An arginine juts from a helix of TyeA, a protein of Yersinia pestis, right beside a hydrophobic stretch of leucine, phenylalanine and proline. Our starting antibody Fv meets that arginine with VL and covers the hydrophobic stretch with VH. All the complexes here are models, so every contact and binding outcome is a prediction rather than a measurement.

The target sequence is: MAYDLSEFMGDIVALVDKRWAGIHDIEHLANAFSLPTPEIKVRFYQDLKRMFRLFPLGVFSDEEQRQNLLQMCQNAIDMAIESEEEELSELD

The starting Fv is: VH: QVQLVQSGAEVKKPGSSVKVSCKASGYTSSLNLYSWVRQAPGQGLEYLGIILPTLDTTNYNEKFKGRVTITADKSTSTAYMELSSLRSEDTAVYYCARLEFDYSNPYELVEVWGQGTMVTVSS VL: DVVMTQSPLSLPVTLGQPASISCRSSQSLLDYDGDRNLYWFQQRPGQSPRRLIYELSIRDSGVPDRFSGSGSGTDFTLKISRVEAEDVGVYYCMQNLGDHYTFGQGTKLEIK

The predicted pose of the binder on its target:
Amino acid sequence: MAYDLSEFMGDIVALVDKRWAGIHDIEHLANAFSLPTPEIKVRFYQDLKRMFRLFPLGVFSDEEQRQNLLQMCQNAIDMAIESEEEELSELD
Amino acid sequence: QVQLVQSGAEVKKPGSSVKVSCKASGYTSSLNLYSWVRQAPGQGLEYLGIILPTLDTTNYNEKFKGRVTITADKSTSTAYMELSSLRSEDTAVYYCARLEFDYSNPYELVEVWGQGTMVTVSS
Amino acid sequence: DVVMTQSPLSLPVTLGQPASISCRSSQSLLDYDGDRNLYWFQQRPGQSPRRLIYELSIRDSGVPDRFSGSGSGTDFTLKISRVEAEDVGVYYCMQNLGDHYTFGQGTKLEIK
Repeated sequence: MAYDLSEFMGDIVALVDKRWAGIHDIEHLANAFSLPTPEIKVRFYQDLKRMFRLFPLGVFSDEEQRQNLLQMCQNAIDMAIESEEEELSELD
Repeated sequence: QVQLVQSGAEVKKPGSSVKVSCKASGYTSSLNLYSWVRQAPGQGLEYLGIILPTLDTTNYNEKFKGRVTITADKSTSTAYMELSSLRSEDTAVYYCARLEFDYSNPYELVEVWGQGTMVTVSS
Repeated sequence: DVVMTQSPLSLPVTLGQPASISCRSSQSLLDYDGDRNLYWFQQRPGQSPRRLIYELSIRDSGVPDRFSGSGSGTDFTLKISRVEAEDVGVYYCMQNLGDHYTFGQGTKLEIK
């Protein structure tokens, strides 16, 4: 699955502008890419987290906001992993 | 394949400035980071700064803040590093590196380095 | 600044034998994401540096599996399970906690 996060830079900037992003803000971004499986969503959230980790600190209002975004990405990863496990269980 | 080609070697006098270019060619993503690192002869690596061209956001090593300026031209896929008030201690090879946020090849985080630009500061 | 201290600075190794390079940081590199703020670079003679390992233990594409990175907190290690002639060069650790990147002094690996 190929995607280019730069296509959604406006959404990414809006997400960065939020002082306290929630997990639904992260999930809303993923839904814009119409990702078909929990496995692919896990990879998308991992890539998003890595991007925020590598962005210069000046992109963020402060370290606390940066850490909030990283944590919300991790929470989205964890939830997508749980969804993948549930999906496999249902195929039994 | 992304390749980075840097401008040629320079010989400068103390007190002058140098501007090194770093042009990316080949397939490139629209979201990327450029970083600049230098290496004095026989010495280790020293970070100068980074730019995210998409958001025109930079960060500099405090040692060089005030003397270093990093810019990028997205239309030509070229990054620039300018170092002012040159001293003999600034004699080094200057490298650019580019990090691609390209997820078309199973989620690889690709980093490419330029060939380096020798800057010699001598009186 | 976070100071990165490598040992040894010079590492002569017999072909086919293992090599181990230590890197110590002046403060913990652990954050919410664990110990992912540690990188290893290789610079072969006369060449530009190249990244070998990112985020502590992930090998870059094309890096042989004889290279491995590990560690936590303030203590990190690059291991080469069997040194080959092409491994000659200088190895640097780097930290990127926040975006204040600092490198270790380098470890020069040579064949005896």

Numbering runs sequentially along each chain and follows no antibody scheme.

We begin with VH F101V in CDR-H3, where the phenylalanine rests against target M51, L54 and F55. The F101V variant is predicted to engage the target less strongly than the starting Fv does. Valine keeps only target L54, which suggests that it is too short to span this hydrophobic patch. We keep the phenylalanine.

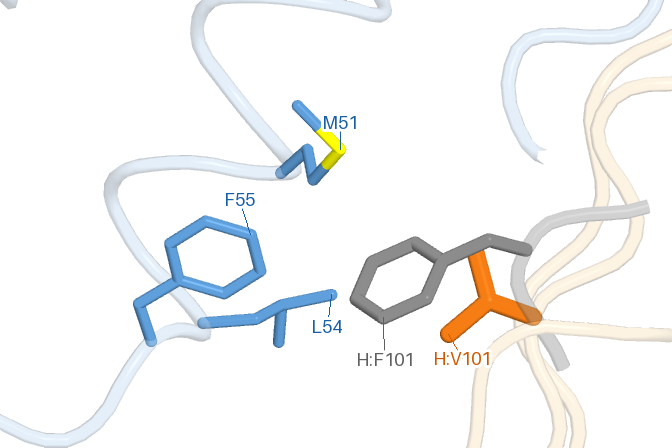
VH F101V is shown with target M51, L54 and F55, with the old side chain in gray, the new one in orange and target residues in blue. Here and below, any dashes link polar atoms that lie close in one sampled model; the discussion ignores those that don't recur across predictions.

In CDR-H2, VH T57V replaces a threonine lying against target P56, G58 and V59. With this swap, predicted affinity rises. Valine touches the same residues and has nearly the same shape, so a methyl in place of a hydroxyl may simply suit this nonpolar surface. This becomes the best design so far.

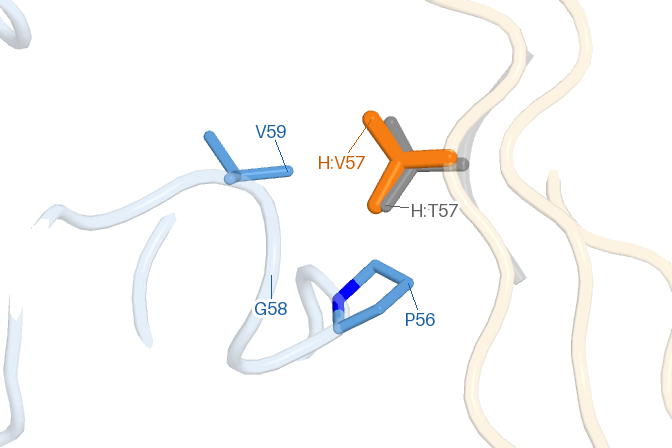
VH T57V is shown beside target P56, G58 and V59.

In the same loop, VH T54L changes a threonine that touches target M9. Should this swap be made, recognition of the target is expected to continue unaltered. Leucine also reaches only target M9, so its extra bulk seems to find little to do. The threonine stays.

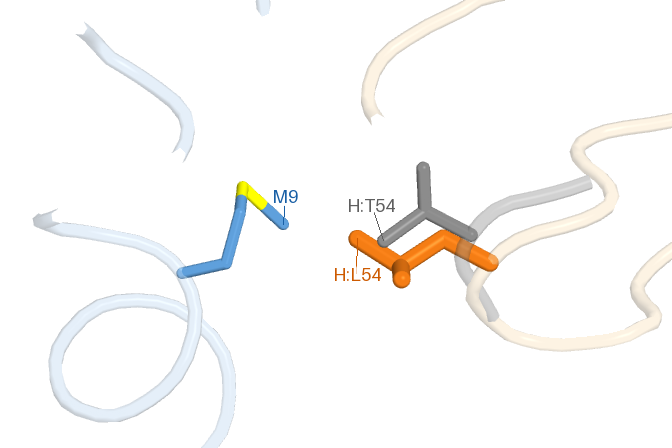
VH T54L is shown next to target M9.

VH Y103F removes the hydroxyl from a CDR-H3 tyrosine that contacts target L5 and D47. Set against the best design so far, the prediction comes out better. The phenylalanine settles among target F8, F33, F44, D47, L48 and M51, while nearby VH P106 picks up target R43. Burying a hydroxyl without a partner is costly, so its removal plausibly lets the ring enter this largely hydrophobic pocket. We carry Y103F forward.

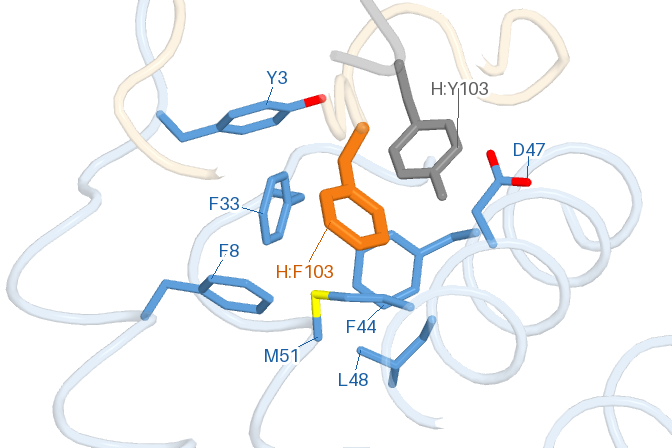
VH Y103F is shown with target Y3, F8, F33, F44, D47, L48 and M51.

VH V57T now returns threonine to the spot where valine covers target P56, G58 and V59. In the model, this swap probably makes no difference to binding. Threonine holds the same contacts, so valine's earlier advantage appears to depend on the rest of the interface. With nothing gained, we keep valine.

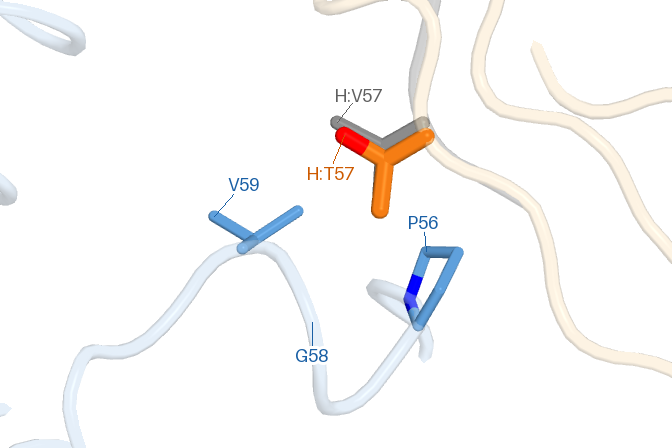
VH V57T is shown against target P56, G58 and V59.

VH D102L replaces a CDR-H3 aspartate that only grazes target Y3. The binder bearing it is predicted to underperform the best design so far. Leucine merely brushes target A2, but its neighbor VH F103 loses target F8, F33 and F44 and instead meets Y3 and L5. The aspartate may therefore help shape the loop so that the ring stays seated, and we retain it.

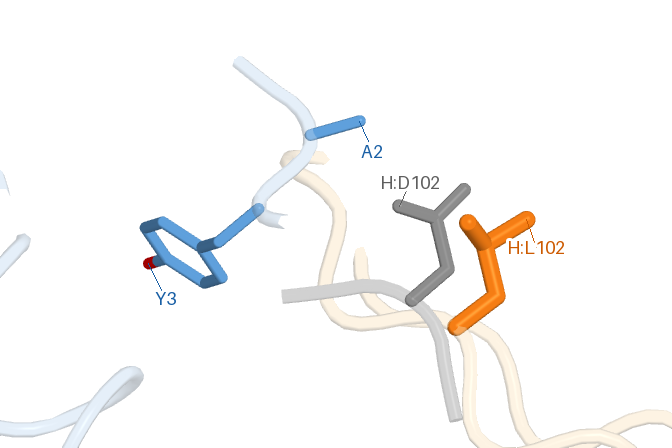
VH D102L is shown near target A2 and Y3.

The next design combines VH S29F/V57T/E108L. The CDR-H1 serine and CDR-H3 glutamate have no lasting target contact, while the valine lies on target P56, G58 and V59. This variant is computed to engage the target about as strongly as the best design so far. VH F29 reaches target L5, VH T57 keeps the valine's partners, and VH L108 skims target D47. Elsewhere, some packing on target L54 and P56 disappears, so gains and losses may cancel. We leave this combination behind.

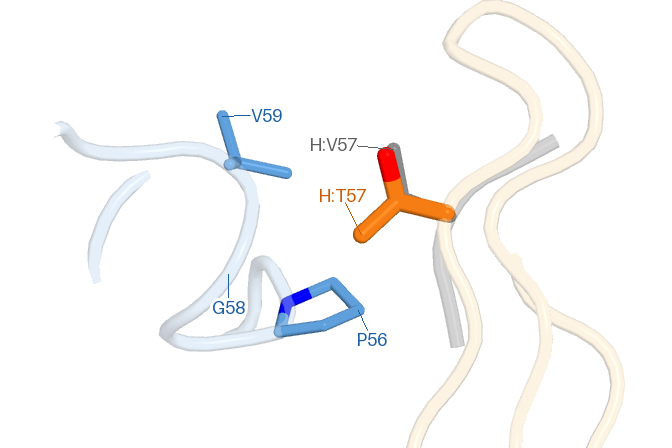
VH V57T, one swap of this design, is shown with target P56, G58 and V59.

VH N105F puts a ring on a CDR-H3 position where asparagine has no stable target partner. Through this swap the binder changes, but its modeled affinity holds steady. The phenylalanine finds target I40, while other VH residues give up contacts with target F55 and P56, perhaps offsetting the addition. The asparagine remains.

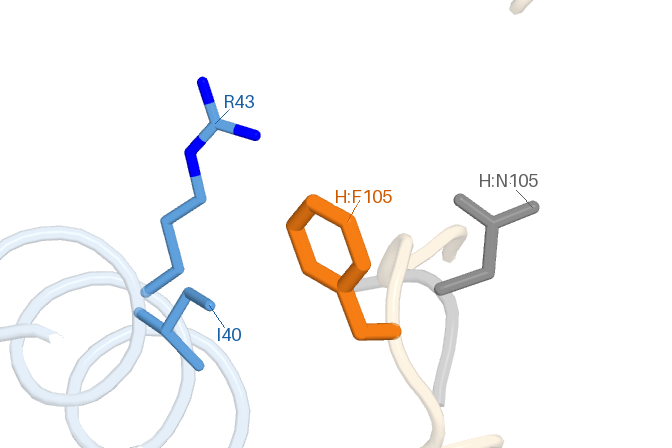
VH N105F is shown with target I40 and R43.

Now we pair VH S29F with VL R36T/N37Y in CDR-L1. Of the old residues, only VL N37 consistently meets the target, through a hydrogen bond to R53. Should these swaps be made, recognition is predicted to improve slightly. VL Y37 lies against target R53, and the backbone of VL N96 gains a hydrogen bond to that arginine. Neither VH F29 nor VL T36 makes a lasting contact. An aromatic ring is a good partner for arginine's flat charged group, but this design cannot tell us which swap is responsible. All three go forward.

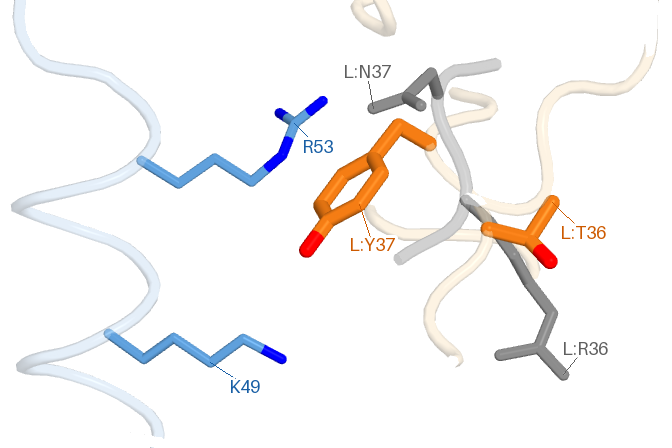
VL R36T/N37Y is shown with target K49 and R53.

Taken alone, VH E108L replaces the CDR-H3 glutamate, which still has no regular contact with the target. Compared with the best design so far, the prediction reads as equivalent. Leucine finds no steady partner either, which may be why losing the charge matters so little. We keep the glutamate.

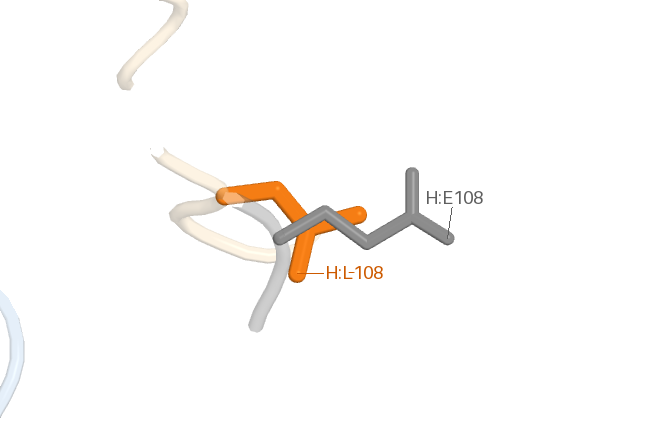
VH E108L is shown with no target residue close enough to draw.

In CDR-L2, VL E55Q neutralizes a glutamate that leans on target R50 and forms a salt bridge with it. By the model's account, this swap probably impairs binding. Glutamine still lies against target R50 and hydrogen bonds to it, but the salt bridge is gone. Because the two side chains are so similar in size, charge is the likely difference. The swap is dropped.

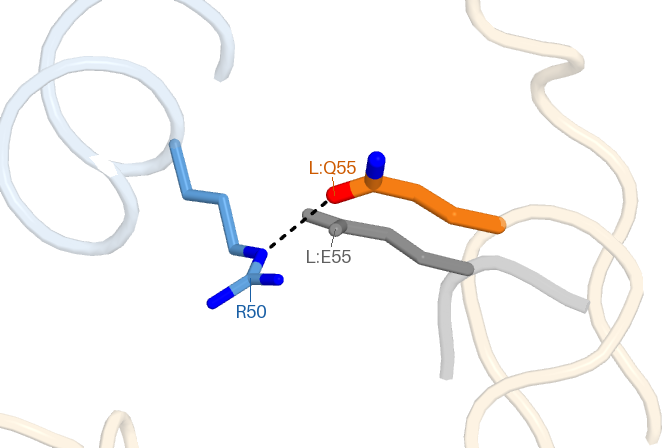
VL E55Q is shown beside target R50.

VH V57T/F103L comes next, together with VL Y32S in CDR-L1. The valine covers target P56, G58 and V59, the phenylalanine fills the pocket around target F8, F33 and F44, and the tyrosine touches target Q67. The binder bearing these swaps is expected to underperform the best design so far. VH T57 keeps the same partners and VL S32 hydrogen bonds to target Q67, but VH L103 contacts only target M1, L5 and F8. Poorer filling of the pocket is a reasonable suspect, though the swaps are not separated here. None is kept.

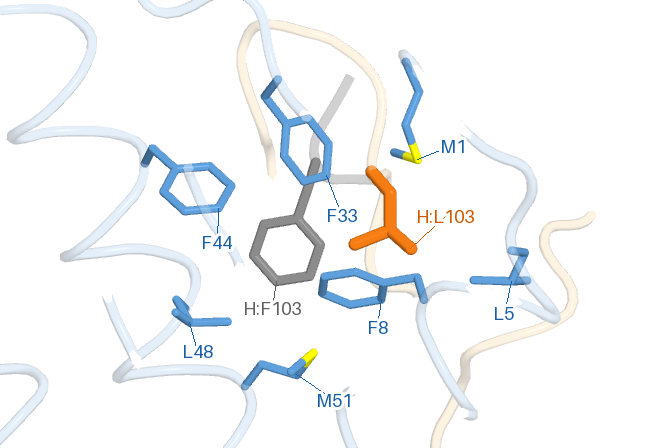
VH F103L is shown with target M1, L5, F8, F33, F44, L48 and M51.

Another combination joins VH T58F/F103I to VL D31W. The CDR-H2 threonine grazes target P56, the phenylalanine occupies its pocket, and the CDR-L1 aspartate forms a salt bridge with target R53. This variant is predicted to engage the target about as strongly as the best design so far. VH F58 still grazes target P56, VH I103 meets target D4, L5, F8 and F33, and VL W31 only brushes target R53, E63 and R66. New packing by VH L31 and L33 might compensate for the lost salt bridge and pocket contacts, but the contacts do not clearly explain the tie. We adopt none of these swaps.

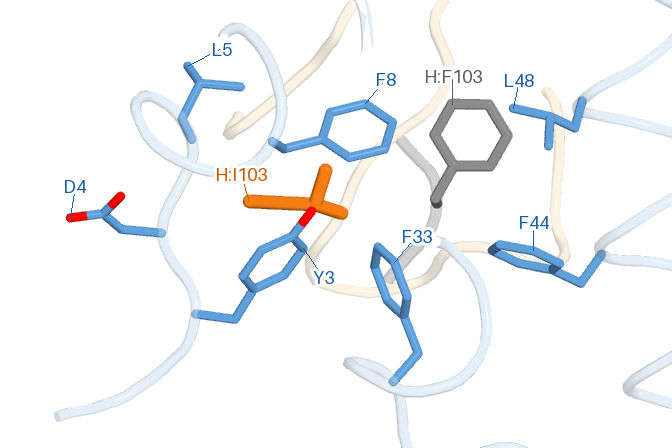
VH F103I is shown with target Y3, D4, L5, F8, F33, F44 and L48.

VL E55T returns us to the glutamate paired with target R50. With this modification, computed affinity falls. Threonine makes no lasting target contact, and VH L109 and VL Y54 also lose their hold on target R50. A short, neutral side chain apparently cannot keep that arginine engaged, so the glutamate stays.

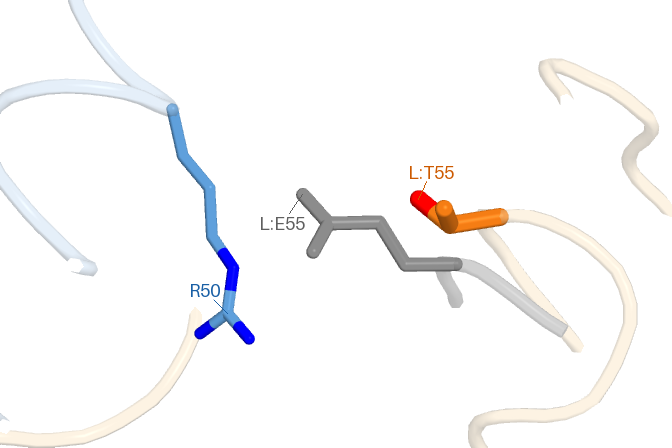
VL E55T is shown with target R50.

In CDR-L3, VL D99F replaces an aspartate resting on target L57. Should we make this swap, predicted recognition stays much the same. The ring spreads across target L54, F55, P56 and L57, while VH L31 loses target M51 and VH L55 loses target V13. Packing may thus be redistributed without net benefit, and we keep the aspartate.

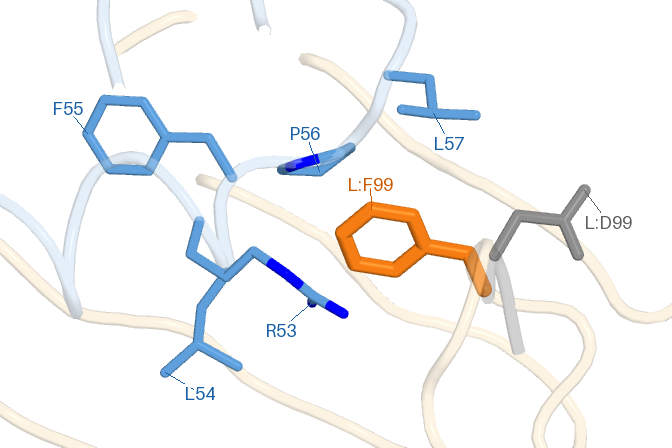
VL D99F is shown with target R53, L54, F55, P56 and L57.

We then combine VH L31I with VL Y32S/Y37N. The CDR-H1 leucine touches target M9 and M51, and the tyrosines touch target Q67 and R53, respectively. The binder bearing these swaps is modeled to perform like the best design so far. VH I31 reaches target F8, M9, I12, M51 and F55, VL S32 hydrogen bonds to target Q67, and VL N37 hardly reaches target R53. Broader VH packing may balance thinner VL packing. The set is not carried forward.

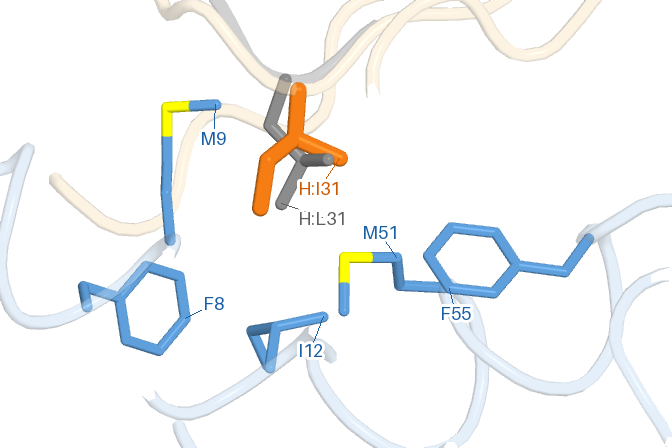
VH L31I is shown among target F8, M9, I12, M51 and F55.

VH T54Y is tried with VL D33Q/E55D. The threonine skims target M9 and V13, while the CDR-L1 aspartate and CDR-L2 glutamate form salt bridges with target K49 and R50, respectively. Together, these swaps probably impair binding in the model. VH Y54 lies on target M9 and V13. VL Q33 touches target K49, L70, Q71 and Q74 and hydrogen bonds to Q67 and Q71, and VL D55 forms salt bridges with target R50 and R53. However, the whole Fv shifts on the target, and VH F103 loses target F8. That shift or the lost charge pairing at VL position 33 could be the cost, but no single swap can be blamed. We set the design aside.

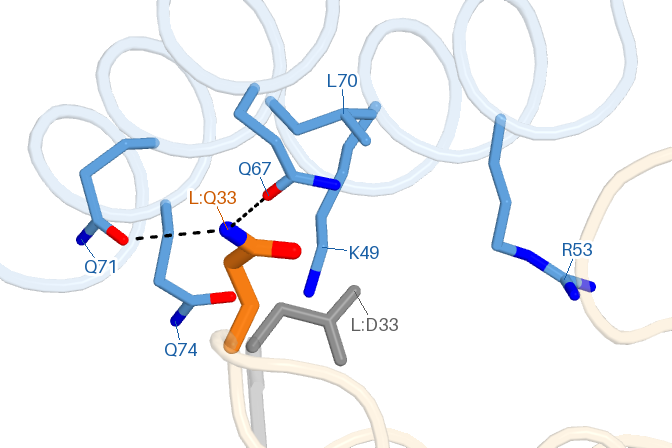
VL D33Q is shown with target K49, R53, Q67, L70, Q71 and Q74.

The best design overall carries VH S29F/T57V/Y103F and VL R36T/N37Y. It is predicted to bind far better than the start, and its interface is modeled with confidence.

Its sequence is: VH: QVQLVQSGAEVKKPGSSVKVSCKASGYTFSLNLYSWVRQAPGQGLEYLGIILPTLDVTNYNEKFKGRVTITADKSTSTAYMELSSLRSEDTAVYYCARLEFDFSNPYELVEVWGQGTMVTVSS VL: DVVMTQSPLSLPVTLGQPASISCRSSQSLLDYDGDTYLYWFQQRPGQSPRRLIYELSIRDSGVPDRFSGSGSGTDFTLKISRVEAEDVGVYYCMQNLGDHYTFGQGTKLEIK

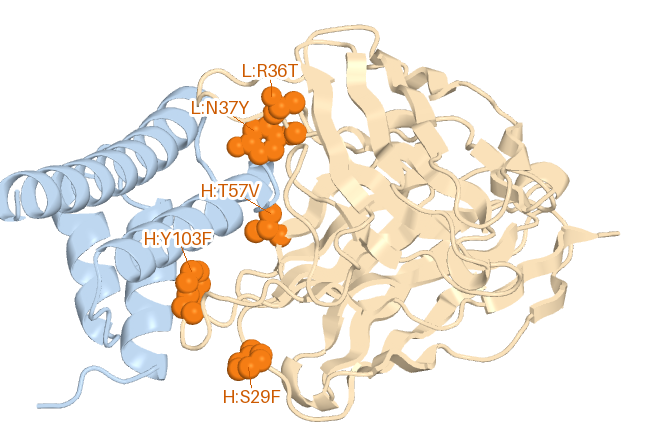
The whole final complex is shown with the target in pale blue, the binder in pale orange and the side chains that differ from the start as orange spheres.

For TyeA, the predictions favor a hydrophobic VH surface beside an acidic VL surface. In CDR-H3, they favor phenylalanine over tyrosine at VH 103, in the pocket lined by target F8, F33, F44, L48 and M51, although isoleucine is tolerated in one combination. They also prefer phenylalanine to the smaller valine at VH 101, over target M51 and L54. Nonpolar CDR-H2 side chains cover the area around target P56 and V59, where valine at VH 57 matches or beats threonine.

On VL, the predictions favor glutamate at position 55, facing target R50. VL D33 and D35 pair with target K49, while VL D31 and Y37 meet target R53, though the evidence for those last two comes only from combined swaps. The changes to avoid are neutralizing VL E55, shrinking VH F101 and putting leucine in place of VH D102, which seems to support the loop while scarcely touching the target. Extra hydrophobic bulk at VH 54, 105 or 108, or at VL 99, brings no predicted gain.